Substitutions in a nanobody designed against a bacterial GIY-YIG nuclease family protein

The target is a GIY-YIG nuclease family protein from bacteria.

Target sequence: MYYVYILQRKRNSHFYIGYTNNLKKRVKQHQRKDQSRLIYYEAYLSEKIARIRERRLKHYGSAWRALRKRIGA

Starting nanobody, numbered sequentially along the chain: QVQLVESGGGVVQPGRSLRLSCAASGSVSSIGVMGWYRQAPGKQRELVASITILIDLTNYADSVKGRFTISRDNSKNTMYLQMNSLKPEDTAVYYCYANLKLGPHVVSLLGNIYWGQGTQVTVSS

Predicted starting complex, target first:
Amino acid sequence: MYYVYILQRKRNSHFYIGYTNNLKKRVKQHQRKDQSRLIYYEAYLSEKIARIRERRLKHYGSAWRALRKRIGA
Amino acid sequence: QVQLVESGGGVVQPGRSLRLSCAASGSVSSIGVMGWYRQAPGKQRELVASITILIDLTNYADSVKGRFTISRDNSKNTMYLQMNSLKPEDTAVYYCYANLKLGPHVVSLLGNIYWGQGTQVTVSS
Repeated sequence: MYYVYILQRKRNSHFYIGYTNNLKKRVKQHQRKDQSRLIYYEAYLSEKIARIRERRLKHYGSAWRALRKRIGA
Repeated sequence: QVQLVESGGGVVQPGRSLRLSCAASGSVSSIGVMGWYRQAPGKQRELVASITILIDLTNYADSVKGRFTISRDNSKNTMYLQMNSLKPEDTAVYYCYANLKLGPHVVSLLGNIYWGQGTQVTVSS
């Protein structure tokens, strides 16, 4: 499984969008560095599809705005 | 829909242990996250512990790390909170909660929250 995920930093409420093939490990790595919480993820069978999704979200454009509205972020 | 029933609360002395249970029924395959919140008198409800089921990721409030353990029995659709070394400041109503998945592989930890009725935990001498 390949994951596209969103963290929210407690300190400033900023969002981080990432990609990983091991979501549990990656979230724990982030939490060691700061007080972040996982707020959303999508799992894909295809690495290619997951990386395309991550890139579209990281542009912080219409895909990101639509996702924020859908999840209430 | 999902129904959540807590049990295991009570009155205990400081330093003792309790185990809370939360039995889930209904559309349990749709649950993406389960966990516990607590609310002390005059305070806001705060997250205690959670588990993101698909990836088996646990999270704990700093105030309970090392003392509390969240776990699940998949065969019984039941979640547990093992509370060790209880302190008077752990006194609260403990609520089981669940978030539903947005799809088979899409999980939001925001919104779509179902709550149990709560179970009282009182830690006092």

All structures and binding outcomes described here are computed predictions rather than measurements.

Round 1 changes nanobody Thr52 to Ile in CDR2 and His105 to Gly in CDR3. Relative to the starting design, the pair is predicted to be beneficial for binding. Thr52 only grazes target Tyr41, and Ile52 adds an equally light contact with target Leu38. Gly105 gives up the packing of histidine against target Met1 and Ala43 but keeps the main-chain hydrogen bond to Ala43. The histidine ring may therefore be dispensable, although neither substitution can be credited alone. Both enter the working design.

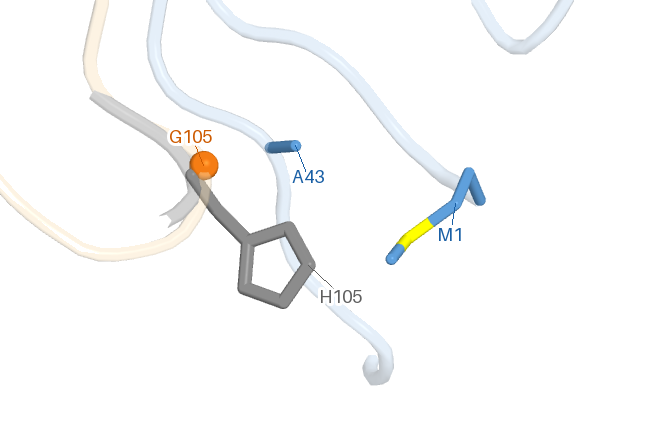
Nanobody His105 to Gly near target Met1 and Ala43, with the old side chain in gray, the new residue in orange and target residues in blue. In every panel, a dashed line is a polar contact in that particular model; the discussion ignores those that don't recur across predictions.

Round 2 changes Leu54 to Glu in CDR2. The sequence containing Glu54 is predicted to bind more tightly. Leucine rests against Tyr41, on a strand of the target, and glutamate keeps that contact while adding a hydrogen bond to the same residue. The gain plausibly arises because its methylene groups suit the tyrosine ring and its carboxylate suits the hydroxyl. Glu54 is carried forward.

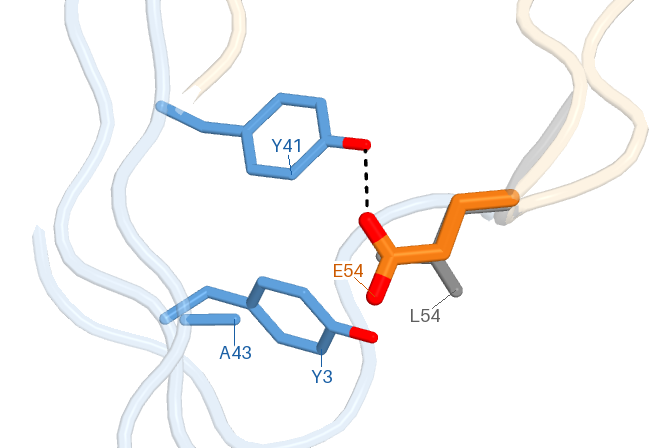
Nanobody Leu54 to Glu, with target Tyr3, Tyr41 and Ala43.

Round 3 changes Leu110 to Phe in CDR3. Once this substitution is made, the modelled interaction is undermined. Leucine lies against target Ile39 and Ala73, and phenylalanine reaches these and target Ile71 as well. Nanobody Ile52 and Ser108 also gain packing with target Leu38 and Tyr40, respectively. These added contacts do not explain the poorer result, and Leu110 stays.

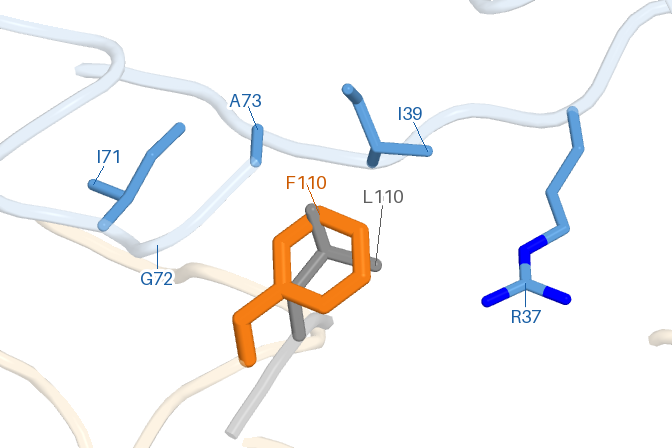
Nanobody Leu110 to Phe, with target Ile39, Ile71 and Ala73.

Round 4 changes Gly111 to Asn in CDR3. Relative to the working design, this is expected to benefit binding. Glycine has no stable contact with the target, whereas asparagine hydrogen-bonds to the backbone of target Arg70 and leans on target Ile71. The amide appears to give the loop an extra hold on the helix near the target's C-terminus. Asn111 joins the working design.

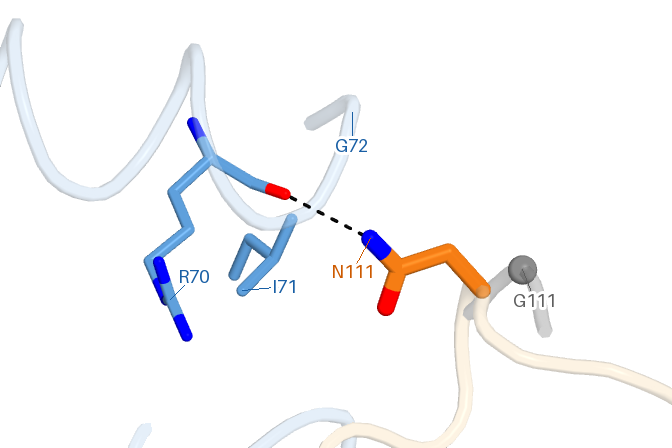
Nanobody Gly111 to Asn, with target Arg70, Ile71 and Gly72.

Round 5 changes nanobody Asn111 to Asp. The resulting sequence is predicted to bind more loosely. The hydrogen bond to the target backbone disappears, leaving only glancing contact with target Arg70 and Ile71. Aspartate has nearly the shape of asparagine but cannot donate a hydrogen bond to a backbone carbonyl, which suggests that the donor group matters here. Asn111 is retained.

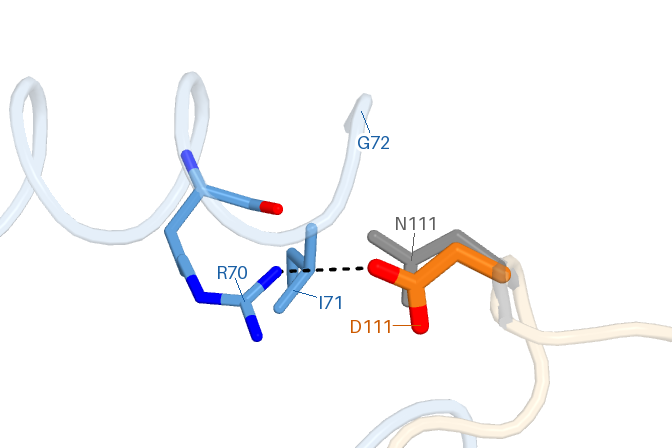
Nanobody Asn111 to Asp, with target Arg70, Ile71 and Gly72.

Round 6 changes Leu102 to Ala in CDR3. With alanine in place, the computed interaction is weakened. Leucine brushes target Tyr40, Arg70 and Ile71, while alanine keeps no consistent contact. The larger side chain may contribute through these light contacts or by supporting the shape of the loop. The working design keeps Leu102.

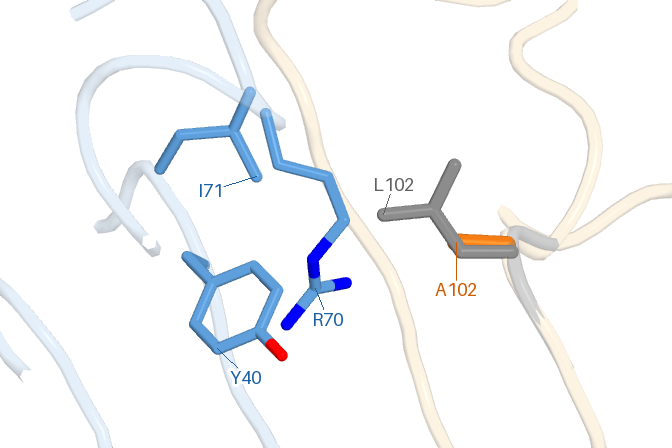
Nanobody Leu102 to Ala, with target Tyr40, Arg70 and Ile71.

Round 7 changes Val107 to Tyr in CDR3. This is predicted to be strongly detrimental to binding. Both residues sit against target Tyr41 and form a main-chain hydrogen bond with it. Elsewhere, however, nanobody Val106 loses its packing with target Glu42, and nanobody Asn111 loses its hydrogen bond to target Arg70. The bulky ring may shift the loop where it pairs with the target strand. Val107 stays.

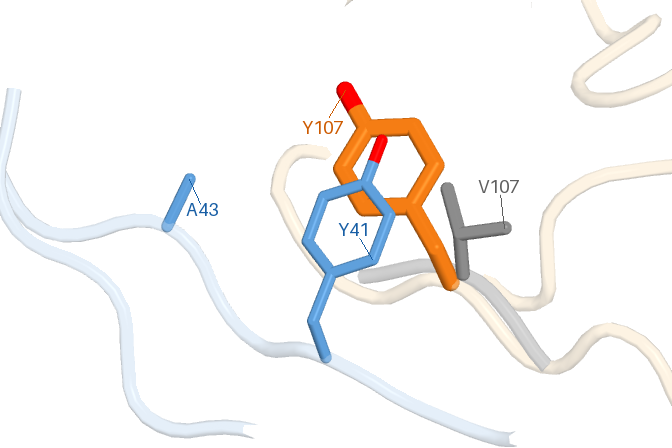
Nanobody Val107 to Tyr, with target Tyr41 and Ala43.

Round 8 changes nanobody Leu102 to Val and Gly105 to Ser. The sequence containing both is expected to bind much more loosely. Valine, like alanine before it, loses the faint contacts with target Tyr40, Arg70 and Ile71. Serine keeps the main-chain hydrogen bond to target Ala43 and adds packing there, while nanobody Ile55 loses its packing with target Tyr3. Shortening residue 102 may account for part of the decline, but the two effects cannot be separated. Neither substitution is kept.

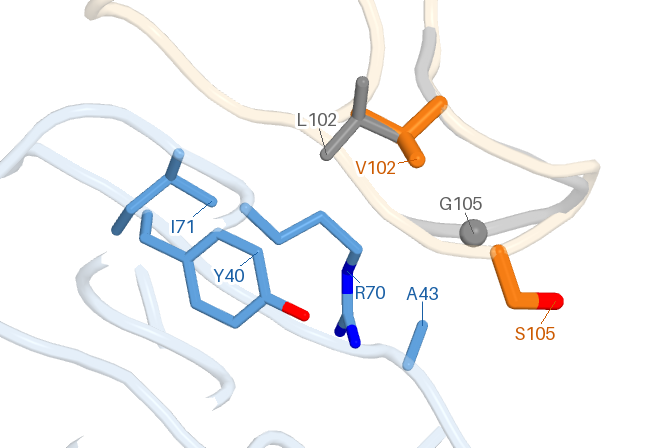
Nanobody Leu102 to Val and Gly105 to Ser, with target Tyr40, Ala43, Arg70 and Ile71.

Round 9 changes nanobody Leu110 to Glu. Once glutamate is introduced, the predicted interaction is undermined. In the current working design, leucine contacts target Ile39, Ile71 and Ala73. Glutamate keeps only Ile39 among these and forms a salt bridge with target Arg37, while nanobody Leu109 gains contact with target Leu38. The new charge pair apparently does not repay the lost nonpolar packing, and Leu110 remains.

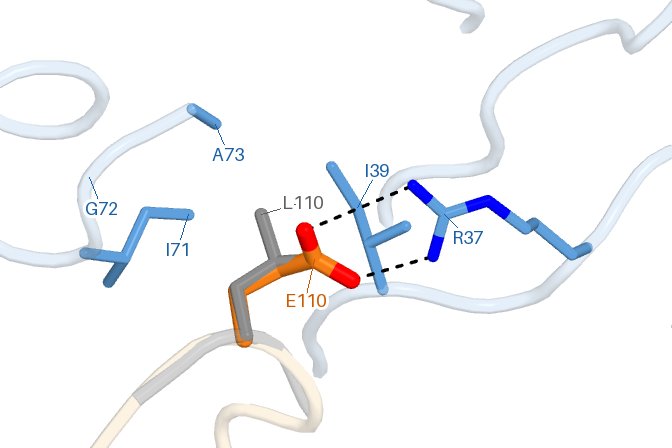
Nanobody Leu110 to Glu, with target Arg37, Ile39, Ile71 and Ala73.

Round 10 returns nanobody Ile52 to Thr and changes Leu102 to Ile. Relative to the working design, the pair is predicted to be detrimental to binding. Nanobody residue 52 still lies against target Tyr41, residue 102 still skims target Tyr40, Arg70 and Ile71, and nanobody Leu109 gains packing with target Leu38. The contacts offer no clear explanation, and neither substitution is adopted.

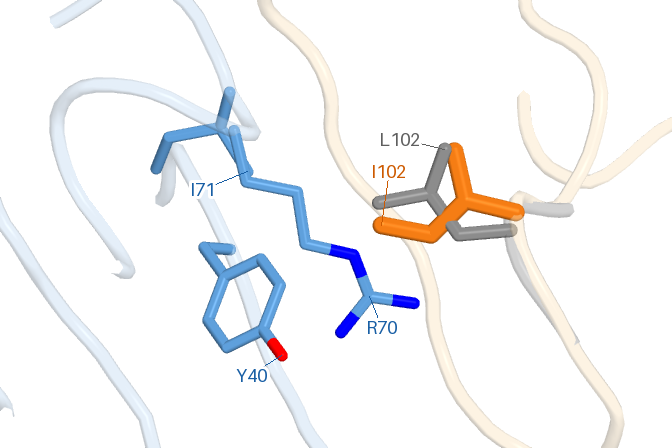
Nanobody Leu102 to Ile, with target Tyr40, Arg70 and Ile71.

Round 11 changes nanobody Asn111 to Tyr. This sequence is computed to bind far more loosely. Tyrosine loses the hydrogen bond to the backbone of target Arg70 and makes only marginal contact with that residue and Ile71, although nanobody Leu109 again picks up target Leu38. Together with the glycine and aspartate results, this suggests that the site prefers a compact hydrogen-bond donor. Asn111 stays.

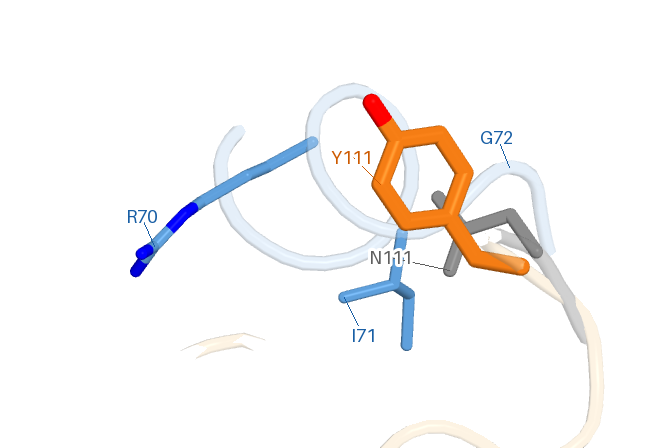
Nanobody Asn111 to Tyr, with target Arg70, Ile71 and Gly72.

Round 12 changes Ile55 to Tyr in CDR2. After this substitution, the modelled interaction is severely undermined. Isoleucine nestles against Tyr3 on a target strand and Leu23 and Lys24 on a target helix. The tyrosine cannot be placed reliably, so its contacts are unknown. One possibility is that the ring is too large for the space between strand and helix. Ile55 is retained.

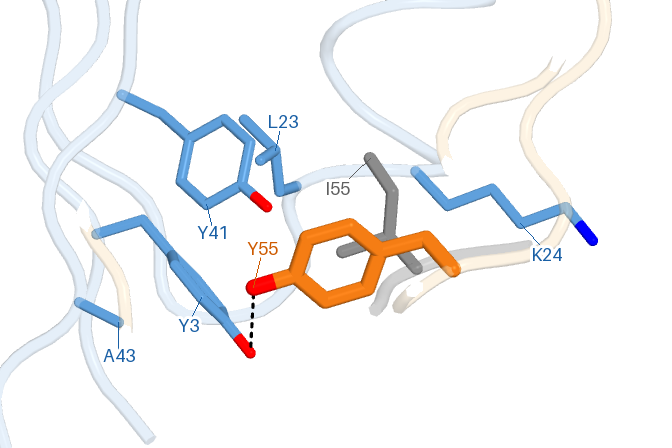
Nanobody Ile55 to Tyr, with target Tyr3, Leu23 and Lys24.

Round 13 changes nanobody Val106 to Phe and Val107 to Tyr. The combination is expected to be strongly detrimental to binding. Val106 spans target Tyr40 and Glu42, whereas phenylalanine keeps only Glu42. Tyr107 preserves the packing and main-chain hydrogen bond with target Tyr41, but nanobody Glu54 no longer rests against that residue. Because Tyr107 alone already causes a large predicted loss, the effect of Phe106 is unresolved. Both valines stay.

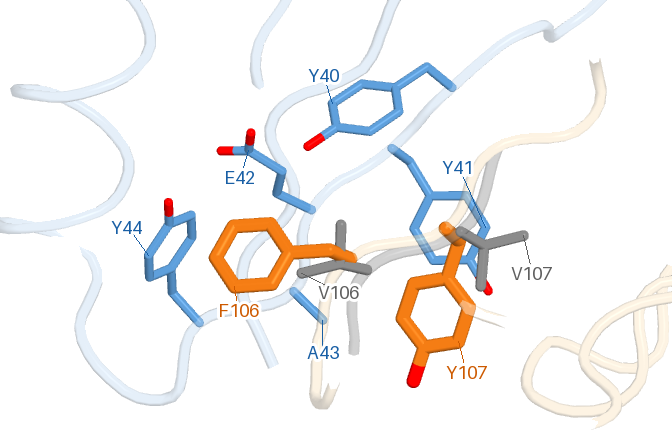
Nanobody Val106 to Phe and Val107 to Tyr, with target Tyr40, Tyr41 and Glu42.

Round 14 changes nanobody Val107 to Phe. The sequence containing Phe107 is predicted to bind much more loosely. The contacts of this position with target Tyr41 persist, but the surrounding interface rearranges. Nanobody Ile52 shifts from target Tyr41 to Leu38, and nanobody Leu109 gains target Arg37. Nanobody Ile55 and Val106 lose their packing with target Tyr3 and Glu42, respectively. Since phenylalanine and tyrosine fare similarly, ring bulk or the loss of strand-favoring valine is a likelier cause than the hydroxyl. Val107 is kept.

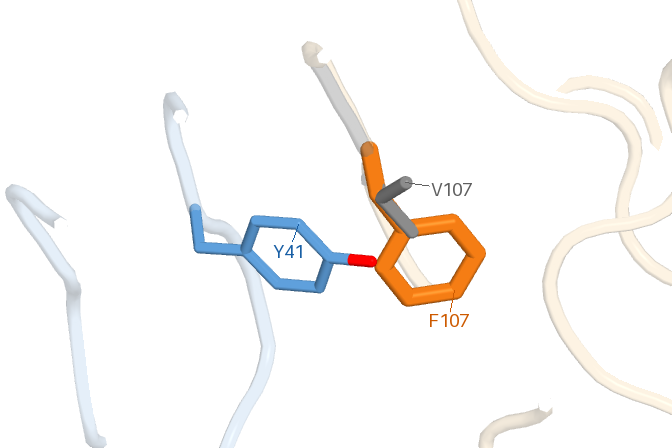
Nanobody Val107 to Phe, with target Tyr41.

Round 15 changes Ser108 to Pro in CDR3. With proline in place, the computed interaction is greatly weakened. Either residue contacts target Ile71, but in the proline variant nanobody Val106 loses its packing with target Glu42. Position 108 lies between nanobody Val107 and Leu109, which both hydrogen-bond to the target main chain, so the constrained backbone of proline may distort this paired segment. Ser108 remains.

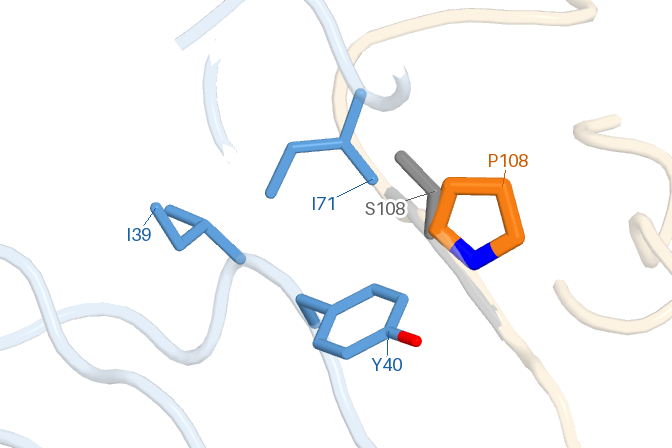
Nanobody Ser108 to Pro, with target Ile39, Tyr40 and Ile71.

Round 16 changes nanobody Ile52 to Thr and Leu110 to Arg. Relative to the working design, the pair is predicted to be highly detrimental to binding. Threonine only grazes target Tyr41, against which isoleucine packs. Arginine keeps target Ile39 and Ala73 and hydrogen-bonds to target Gln8 and the backbone of target Gly72, while nanobody Leu109 gains target Leu38. However, the arginine loses target Ile71 and brings a positive charge close to target Arg37. Repulsion and reduced packing may both contribute, and neither substitution is carried forward.

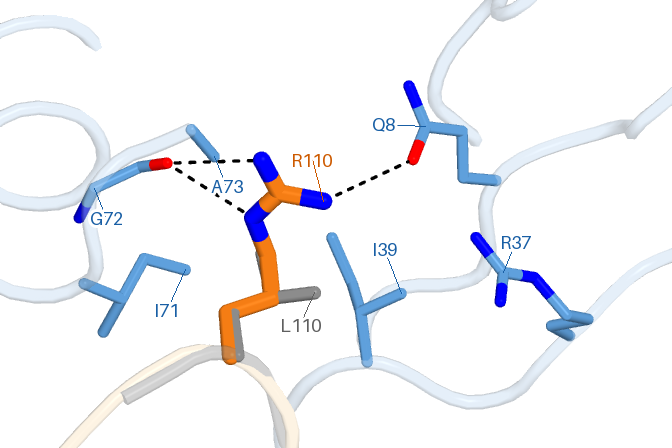
Nanobody Leu110 to Arg, with target Gln8, Arg37, Ile39, Gly72 and Ala73.

The best design overall is the one reached in round 4, carrying Thr52 to Ile, Leu54 to Glu, His105 to Gly and Gly111 to Asn. It is predicted to bind far better than the starting nanobody, and its interface is modelled with confidence.

Final nanobody sequence: QVQLVESGGGVVQPGRSLRLSCAASGSVSSIGVMGWYRQAPGKQRELVASIIIEIDLTNYADSVKGRFTISRDNSKNTMYLQMNSLKPEDTAVYYCYANLKLGPGVVSLLNNIYWGQGTQVTVSS

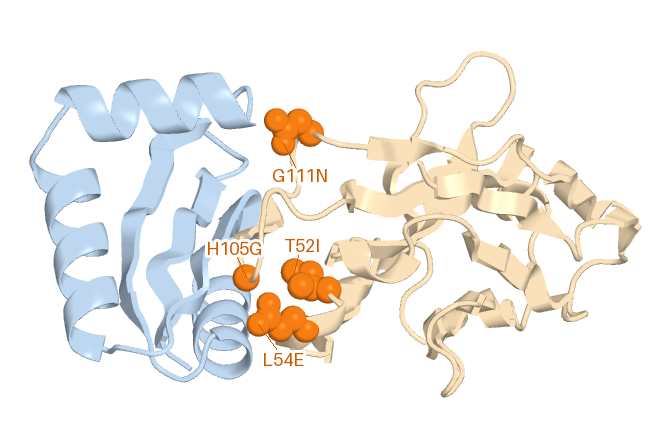
The final complex, with the target in pale blue, the nanobody in pale orange and the side chains that differ from the start as orange spheres.

The predictions favor a binder whose CDR3 pairs with the target strand, with main-chain hydrogen bonds from nanobody Gly105, Val107 and Leu109 to target Ala43, Tyr41 and Ile39, respectively. In the favored loop, valines at 106 and 107 lie along that strand, Ser108 meets target Ile71, and leucine is preferred at 102 despite its light contacts. Nanobody position 110 is best served by an aliphatic leucine against target Ile39, Ile71 and Ala73, and position 111 by a small amide that can reach the backbone of target Arg70.

In CDR2, the predictions favor Glu54, which both contacts and hydrogen-bonds to target Tyr41, and a branched nonpolar Ile55 against target Tyr3, Leu23 and Lys24. Nanobody Ile52 also lies against target Tyr41, although its benefit, like that of nanobody Gly105, is never isolated. Three unvaried nanobody residues complete the interface: Asp56 forms a salt bridge with target Lys24, Leu57 rests on the same helix, and Asn59 hydrogen-bonds to target Gln31. The predictions disfavor aromatic rings at nanobody positions 55, 107, 110 and 111, proline at 108, a shortened side chain at 102, and acidic residues at 110 or 111, with arginine at 110 also suspect.